# Designing a minibinder against NirD

The target was NirD, the small subunit of nitrite reductase from Shewanella.

Target sequence: MNWTQVCEKEALPEGAGVAAWLGSRPVAIFNLGRRGLYALDNRCPATGVSLLARGQVCEFAGELYVCSPLYKQHFHLTTGECLEDTELNAIPIAVKADAAGVWLAGEGA

Starting binder sequence: QLSEDEIVDLLLDKLKEFKLEDPETVVIIIMGLMVDHGVFSKDIFKKIVSRYVKENGGFDEEEILKKYDKYEFISVKN

Backbone model:
Amino acid sequence: MNWTQVCEKEALPEGAGVAAWLGSRPVAIFNLGRRGLYALDNRCPATGVSLLARGQVCEFAGELYVCSPLYKQHFHLTTGECLEDTELNAIPIAVKADAAGVWLAGEGA
Amino acid sequence: QLSEDEIVDLLLDKLKEFKLEDPETVVIIIMGLMVDHGVFSKDIFKKIVSRYVKENGGFDEEEILKKYDKYEFISVKN
């Protein structure tokens, strides 16, 4: 598994998503403090538009979701599954943070 | 290979697929569509916003334009 450093921890305010490039791939990163660190491909499957980083994070039935800004679908932050439509799946991306910064899993050469 | 004017026309056509009722949503969708089409120009953003506000009304163009920097990516595209 190849890891790409994309930012410092300070670039990730708690509670809101940020958009980052993994190479040419737009990725939404969600820093939820003690609740964890999550990433999804930024493309919303319902709209085809790169917008998931701008959604509001919410909790539903003990699970964490991002609510899309336009059509208000809820995408699970770990699995990408949509609450409203099981055929709509966001794409989870592995993310980690350490002393050097924030890293996204990317495919290597 | 599309010219700037062709890109602006294309994205304005795609914007018709969405019911955009507030300035925040307008910015989010315009910038998302730009990203999806490999467009990263603030000048193109301004052209799209100007035409969208002129055609749809009810929005403050300056309010929308000021939000561009809020939604920029935090890393460099490779």

All structures and outcomes here are predictions from a structural model, plausible but untested by experiment.

## The binder's tail and second helix

In round 1, p.Glu72Pro was predicted to be detrimental to binding relative to the starting design, the initial baseline. Glu72, in the binder's C-terminal tail, had only grazed the target's Arg54, and proline made no lasting contact. Binder Ile28 gained target Leu51, but binder Ser75 lost its hydrogen bond to the backbone of target Trp21, and binder Asn78 left target Gly23. Proline restricts the backbone, which may have disturbed the tail beyond it.

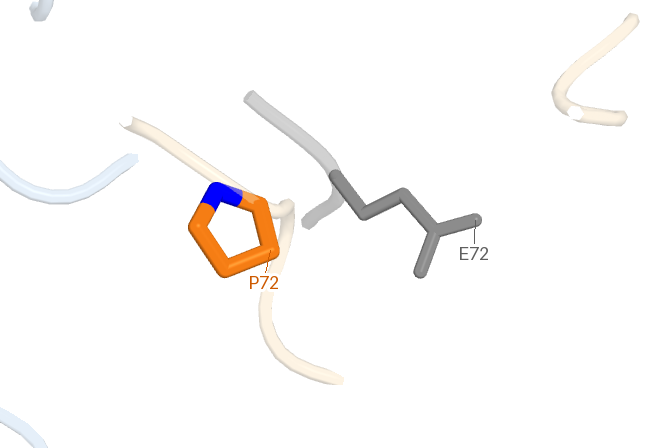
Close-up of p.Glu72Pro, with no target residue near enough to draw; in the close-ups, old side chains are gray, new ones orange and target residues blue. Throughout, dashed lines are the polar contacts of just the one model drawn; only those that persist from model to model count as bonds in the text.

For the p.Val35Ile variant in round 2, predicted affinity fell. In helix 2, isoleucine met the same target residues as valine: Trp21, Pro26 and Ser50. Despite gains elsewhere, binder Phe73 lost target Ala20 and Trp21, and binder Tyr71 lost its backbone hydrogen bond to target Arg54. The extra carbon perhaps crowded an already filled space.

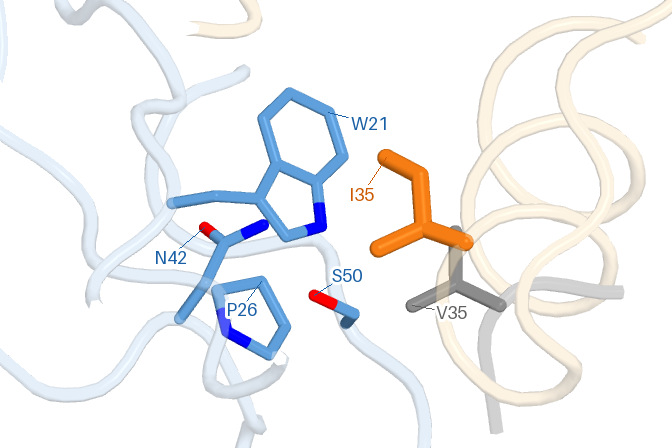
Close-up of p.Val35Ile with target Trp21, Pro26, Asn42 and Ser50.

With p.Leu33Tyr applied in round 3, modelled binding was greatly reduced. Leu33, also in helix 2, had just brushed the target's Val49. The tyrosine variant could not be placed reliably on the target, leaving the cause uncertain.

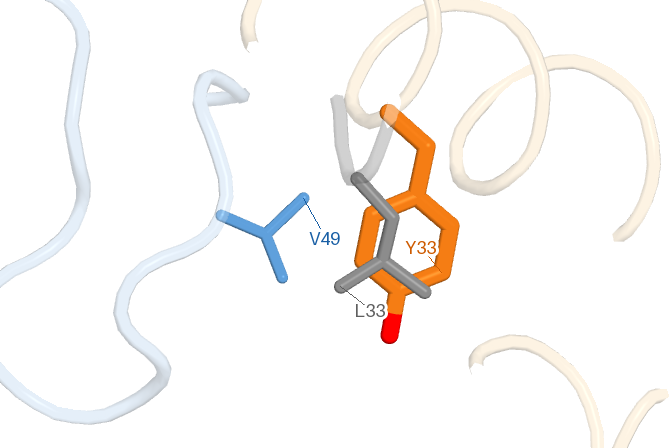
Close-up of p.Leu33Tyr with target Val49.

One would expect round 4's variant, p.Ile29Phe, to bind more tightly than the baseline. From helix 2, isoleucine had reached only the target's Leu70, whereas phenylalanine also covered Thr47, Val49 and Leu51. Binder Leu20 and Thr25 now met target Leu70 too, and binder Ile28 met target Leu51. A broad, nonpolar ring apparently suited this largely hydrophobic patch, shielding more of it from water. This variant became the baseline.

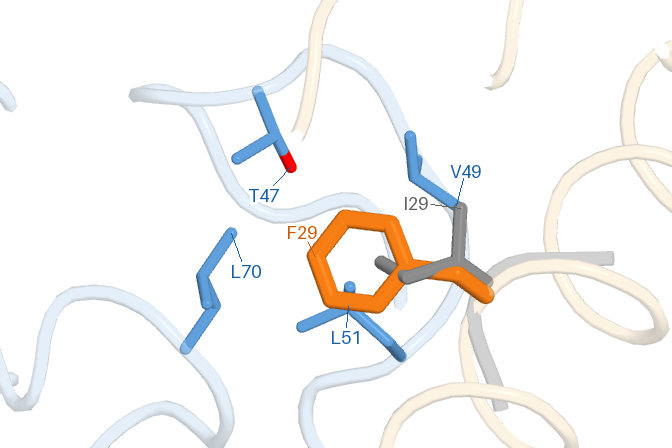
Close-up of p.Ile29Phe with target Thr47, Val49, Leu51 and Leu70.

## Around the target's Arg54 and Val49

In round 5, p.Tyr71Phe was computed to be detrimental to binding. At this helix 4 position, both rings lay against the target's Arg54, and the backbone hydrogen bond to it survived. Binder Val76 even gained target Val6. The contacts did not explain the decline, though it suggested some role for tyrosine's hydroxyl.

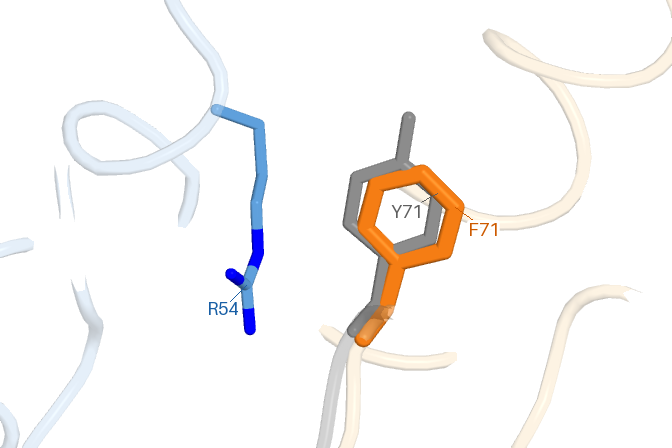
Close-up of p.Tyr71Phe with target Arg54.

Round 6 applied p.Glu72Pro to the Phe29 baseline, and predicted affinity dropped. Glutamate had lightly touched the target's Arg54, while proline skimmed both Arg54 and Ala19. So small a shift explained little, although losing a negative charge near arginine could have mattered.

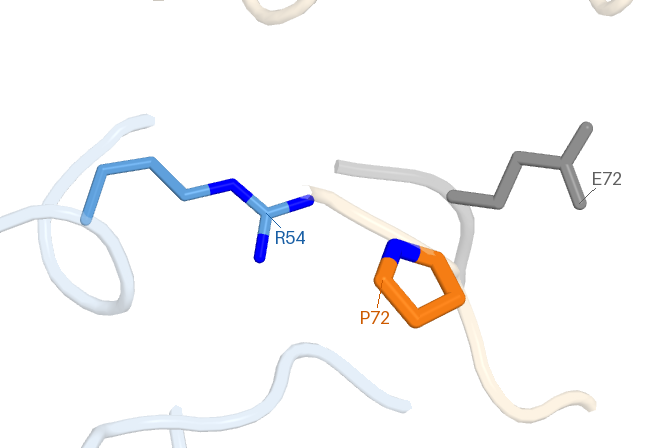
Close-up of p.Glu72Pro with target Arg54.

With p.Leu33Gln in round 7, binding was expected to be much weaker. In this baseline, binder Leu33 rested against the target's Val49, but the glutamine variant yielded no trustworthy arrangement of the complex. A polar amide would be a poor partner for valine, which offers no side-chain hydrogen bonds to replace those made with water.

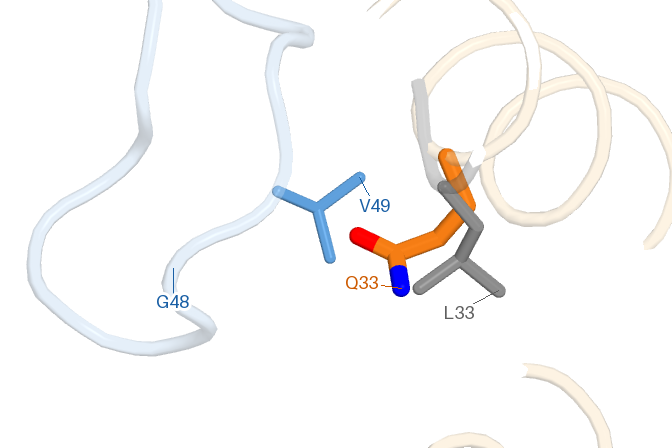
Close-up of p.Leu33Gln with target Gly48 and Val49.

One would expect p.Gly32Ile, in round 8, to bind far more weakly than the baseline. Gly32 in helix 2 had made glancing contact with the target's Val49 and Ser50; with isoleucine, the binder's placement became uncertain. Glycine has only a hydrogen for a side chain and probably let the helix approach closely, leaving no room for a branched residue.

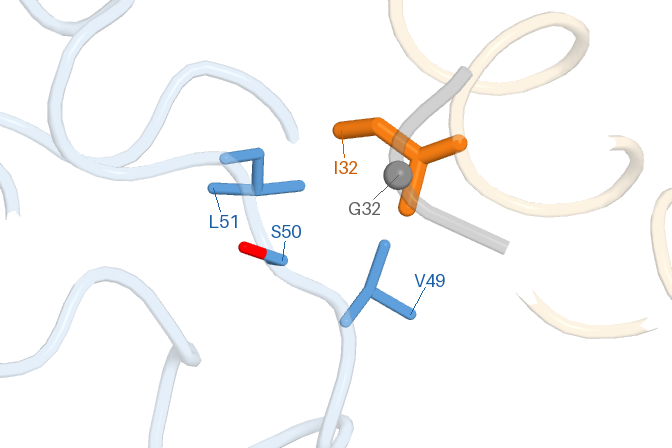
Close-up of p.Gly32Ile with target Val49, Ser50 and Leu51.

## The target's strands and the Leu70 patch

Round 9's substitution, p.Ile74Trp, was predicted to be detrimental to binding. Ile74 in the binder's tail had nestled against the target's Cys7, Val18 and Ala20, with a backbone-to-backbone hydrogen bond to Ala19. Tryptophan held no stable contact, and neighbouring binder Phe73 lost target Ala19, Ala20 and Trp21. The indole was probably too bulky for the tail to lie along the target's strand.

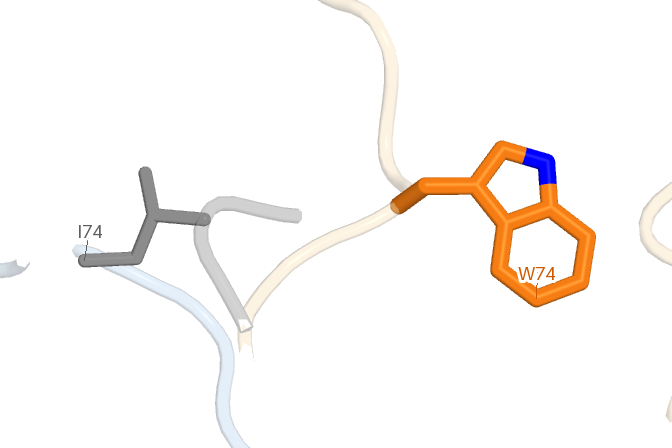
Close-up of p.Ile74Trp, with the old binder laid onto the new pose and no target residue near enough to draw.

For p.Phe18Asp in round 10, predicted affinity fell sharply. From a binder loop, Phe18 had covered the target's Thr47, Val49 and Leu70. The aspartate variant gave no dependable binding geometry. The likely problem was the exchange of a large nonpolar surface for a short, charged group that is costly to bury.

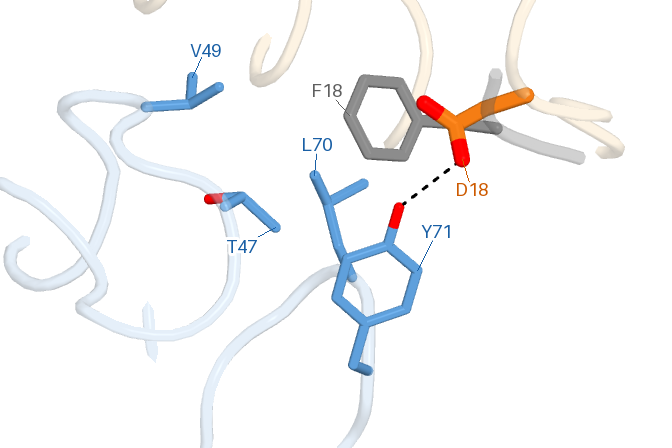
Close-up of p.Phe18Asp with target Thr47, Val49, Leu70 and Tyr71.

With p.Phe29Tyr in round 11, modelled binding was reduced. Tyrosine kept the target's Val49, Leu51 and Leu70 but lost Thr47. Binder Leu20 also left target Leu70, although binder Phe18 gained target Tyr71. The added hydroxyl may have shifted the ring within its mostly nonpolar surroundings.

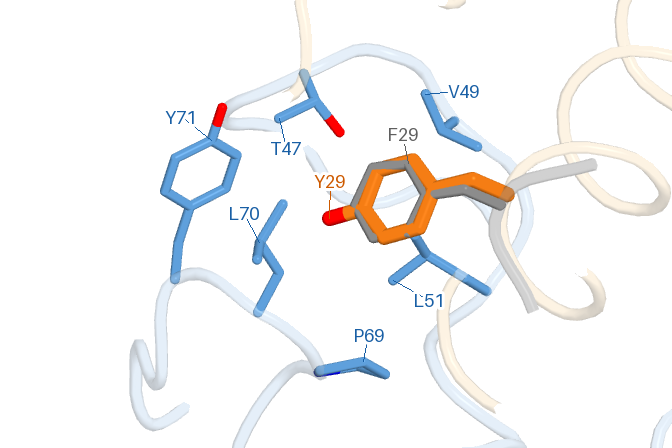
Close-up of p.Phe29Tyr with target Thr47, Val49, Leu51, Pro69, Leu70 and Tyr71.

Round 12's variant, p.Phe29Leu, would be expected to bind much more weakly than the baseline. Of the patch that phenylalanine covered, leucine retained only the target's Val49. Binder Phe18, Leu20 and Ile28 also lost target Val49, Leu70 and Leu51, respectively. Together with the isoleucine and tyrosine results, this suggested that the site rewarded phenylalanine's flat shape and reach as well as its hydrophobicity.

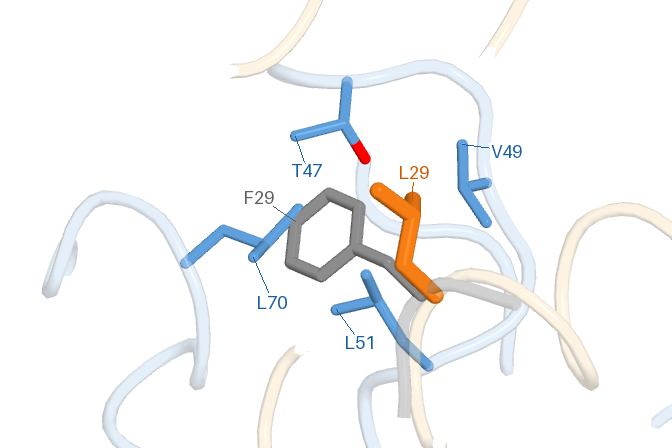
Close-up of p.Phe29Leu with target Thr47, Val49, Leu51 and Leu70.

## The Arg54 edge and the face of helix 2

In round 13, p.Glu72Asp was computed to be detrimental to binding. Both acids only grazed the target's Arg54, but with aspartate, binder Tyr71 lost its backbone hydrogen bond to that arginine and binder Phe73 lost target Ala20 and Pro26. Negative charge alone was evidently insufficient. Since proline had also fared worse, glutamate's length or backbone preferences may have helped position its neighbours.

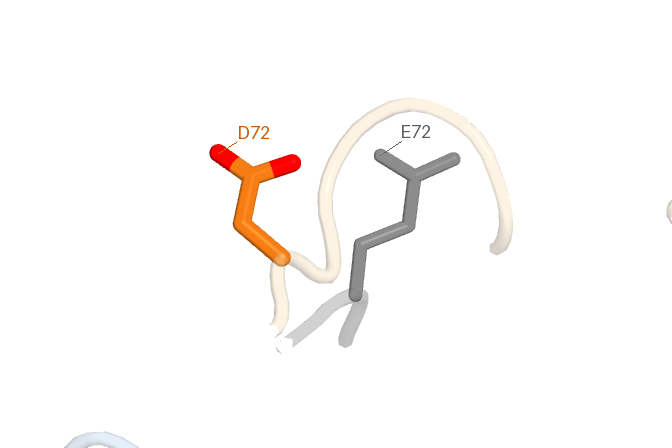
Close-up of p.Glu72Asp, with no target residue near enough to draw.

Round 14 tried p.Leu33Tyr on the Phe29 baseline, and predicted affinity fell steeply. Leucine had sat against the target's Val49, whereas the tyrosine variant again had no reliable placement. Tyrosine and glutamine both carry polar ends and extend further than leucine, so either polarity or fit could have been responsible.

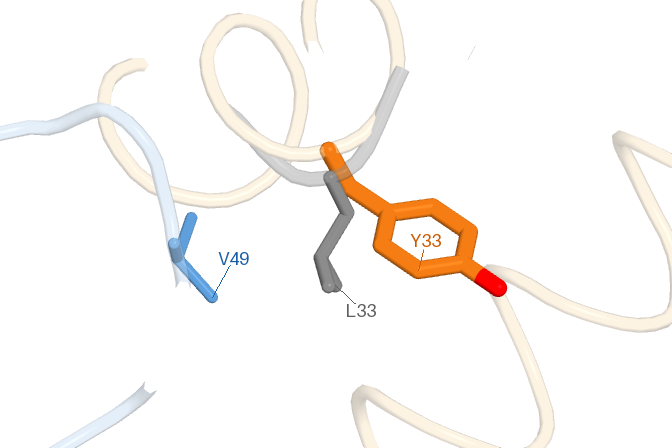
Close-up of p.Leu33Tyr with target Val49.

With p.Ile28Trp in round 15, binding was presumably reduced in the model. Ile28 in helix 2 had touched the target's Leu51, Arg54 and Pro69, and tryptophan gave up Leu51. Binder Thr25, Phe73 and Ile74 lost target Leu70, Ala20 and Cys7, respectively. Such scattered losses suggested that the large ring had nudged the whole binder out of position.

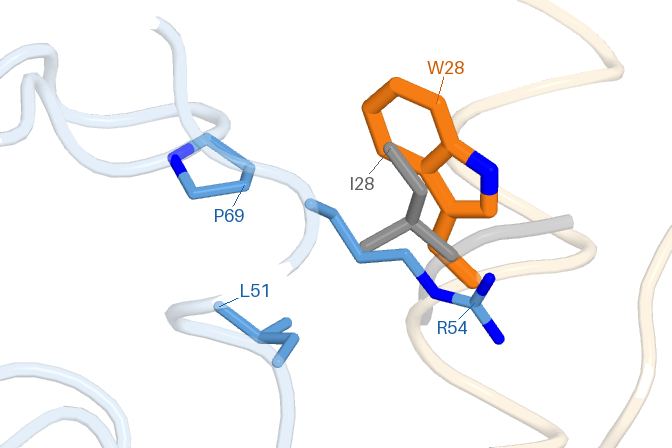
Close-up of p.Ile28Trp with target Leu51, Arg54 and Pro69.

## Near the target's Trp21, Arg54 and Val49

One would expect round 16's variant, p.Val76Lys, to bind more tightly than the baseline. Val76 in the tail had only brushed the target's Trp21, and lysine formed no persistent contact, so the contacts did not account for the gain. Lysine may have suited an exposed position, or been weakly attracted to acidic target residues such as Glu8. The substitution joined Phe29 in the baseline.

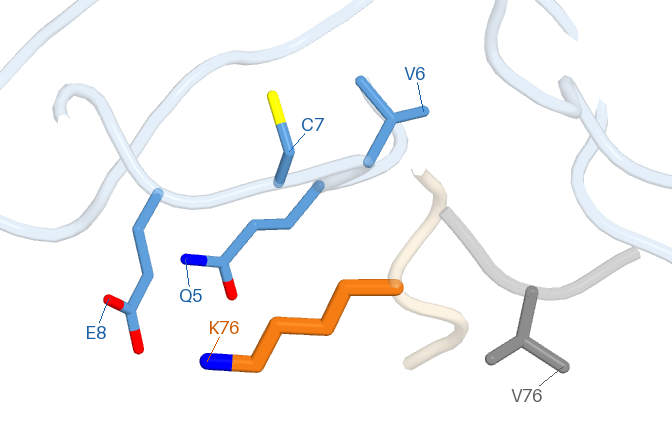
Close-up of p.Val76Lys, with the old binder laid onto the new pose, showing target Gln5, Val6, Cys7 and Glu8.

In round 17, p.Val35Ile was predicted to be detrimental on the updated baseline. Isoleucine again matched valine's contacts with the target's Trp21, Pro26 and Ser50, this time without losses elsewhere. The contacts offered no explanation, but the repeated result was consistent with a space sized for valine.

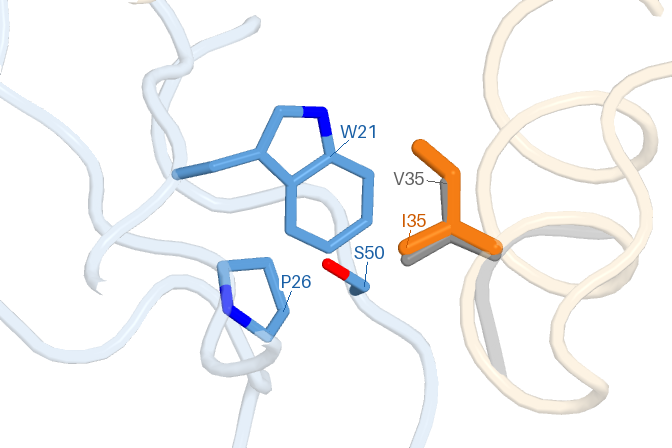
Close-up of p.Val35Ile with target Trp21, Pro26 and Ser50.

For p.Tyr71Phe in round 18, computed affinity declined against the Lys76-containing baseline. As before, phenylalanine preserved both the packing and the backbone hydrogen bond with the target's Arg54. The preference for tyrosine thus held in both backgrounds, with no visible cause at the interface.

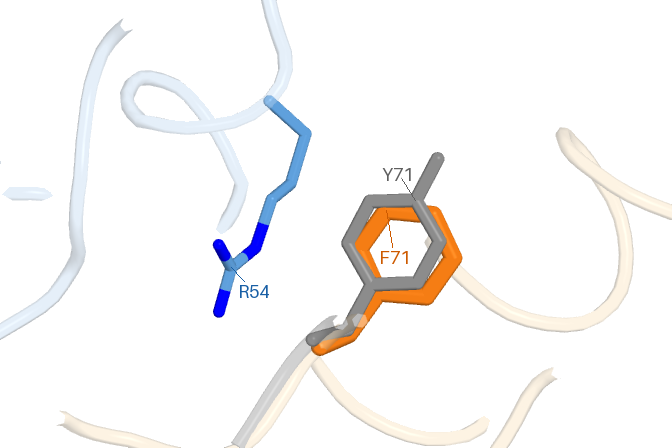
Close-up of p.Tyr71Phe with target Arg54.

With p.Leu33Ile in round 19, predicted binding was roughly maintained. Isoleucine leaned on the target's Val49 just as leucine had. Unlike tyrosine and glutamine, it kept leucine's size and nonpolar character, which apparently mattered more than where the side chain branched. The baseline kept Leu33.

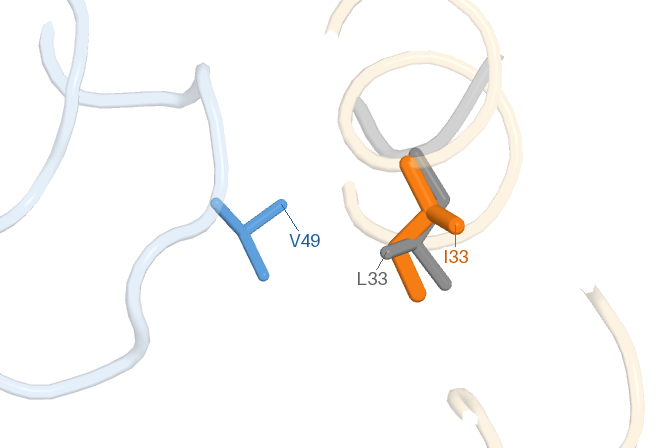
Close-up of p.Leu33Ile with target Val49.

## The whole interface

The best design carried p.Ile29Phe + p.Val76Lys. It was predicted to bind far better than the starting design, with a confidently modelled interface.

Final binder sequence: QLSEDEIVDLLLDKLKEFKLEDPETVVIFIMGLMVDHGVFSKDIFKKIVSRYVKENGGFDEEEILKKYDKYEFISKKN

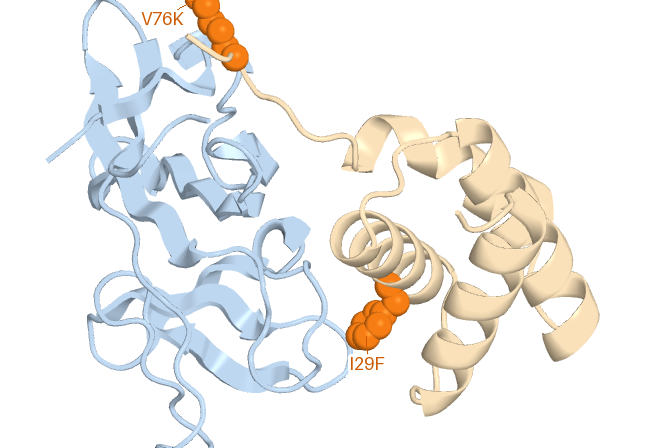
The final complex, with the target pale blue, the binder pale orange and side chains that differ from the start shown as orange spheres.

The predictions favored nonpolar coverage of the target's Thr47, Val49, Leu51 and Leu70 by binder Phe18 and Phe29, supported by Leu20 and Thr25. Along helix 2, they favored a close fit: isoleucine at 28, glycine at 32, leucine or isoleucine at 33 and valine at 35. Binder Asp36, never varied, hydrogen-bonded to the backbone of target Ser50.

Toward the binder's C-terminus, the preferred residues were tyrosine at 71 against target Arg54, glutamate at 72, compact isoleucine at 74 pairing its backbone with target Ala19, and lysine at the peripheral position 76. Binder Phe40 and Phe73, also unvaried, supplied aromatic packing around target Trp21.

The predictions argued against extra bulk at binder positions 28, 32, 35 and 74, polar or charged groups at 18, 29 and 33, a smaller aliphatic residue at 29, loss of the hydroxyl at 71, and proline or aspartate at 72.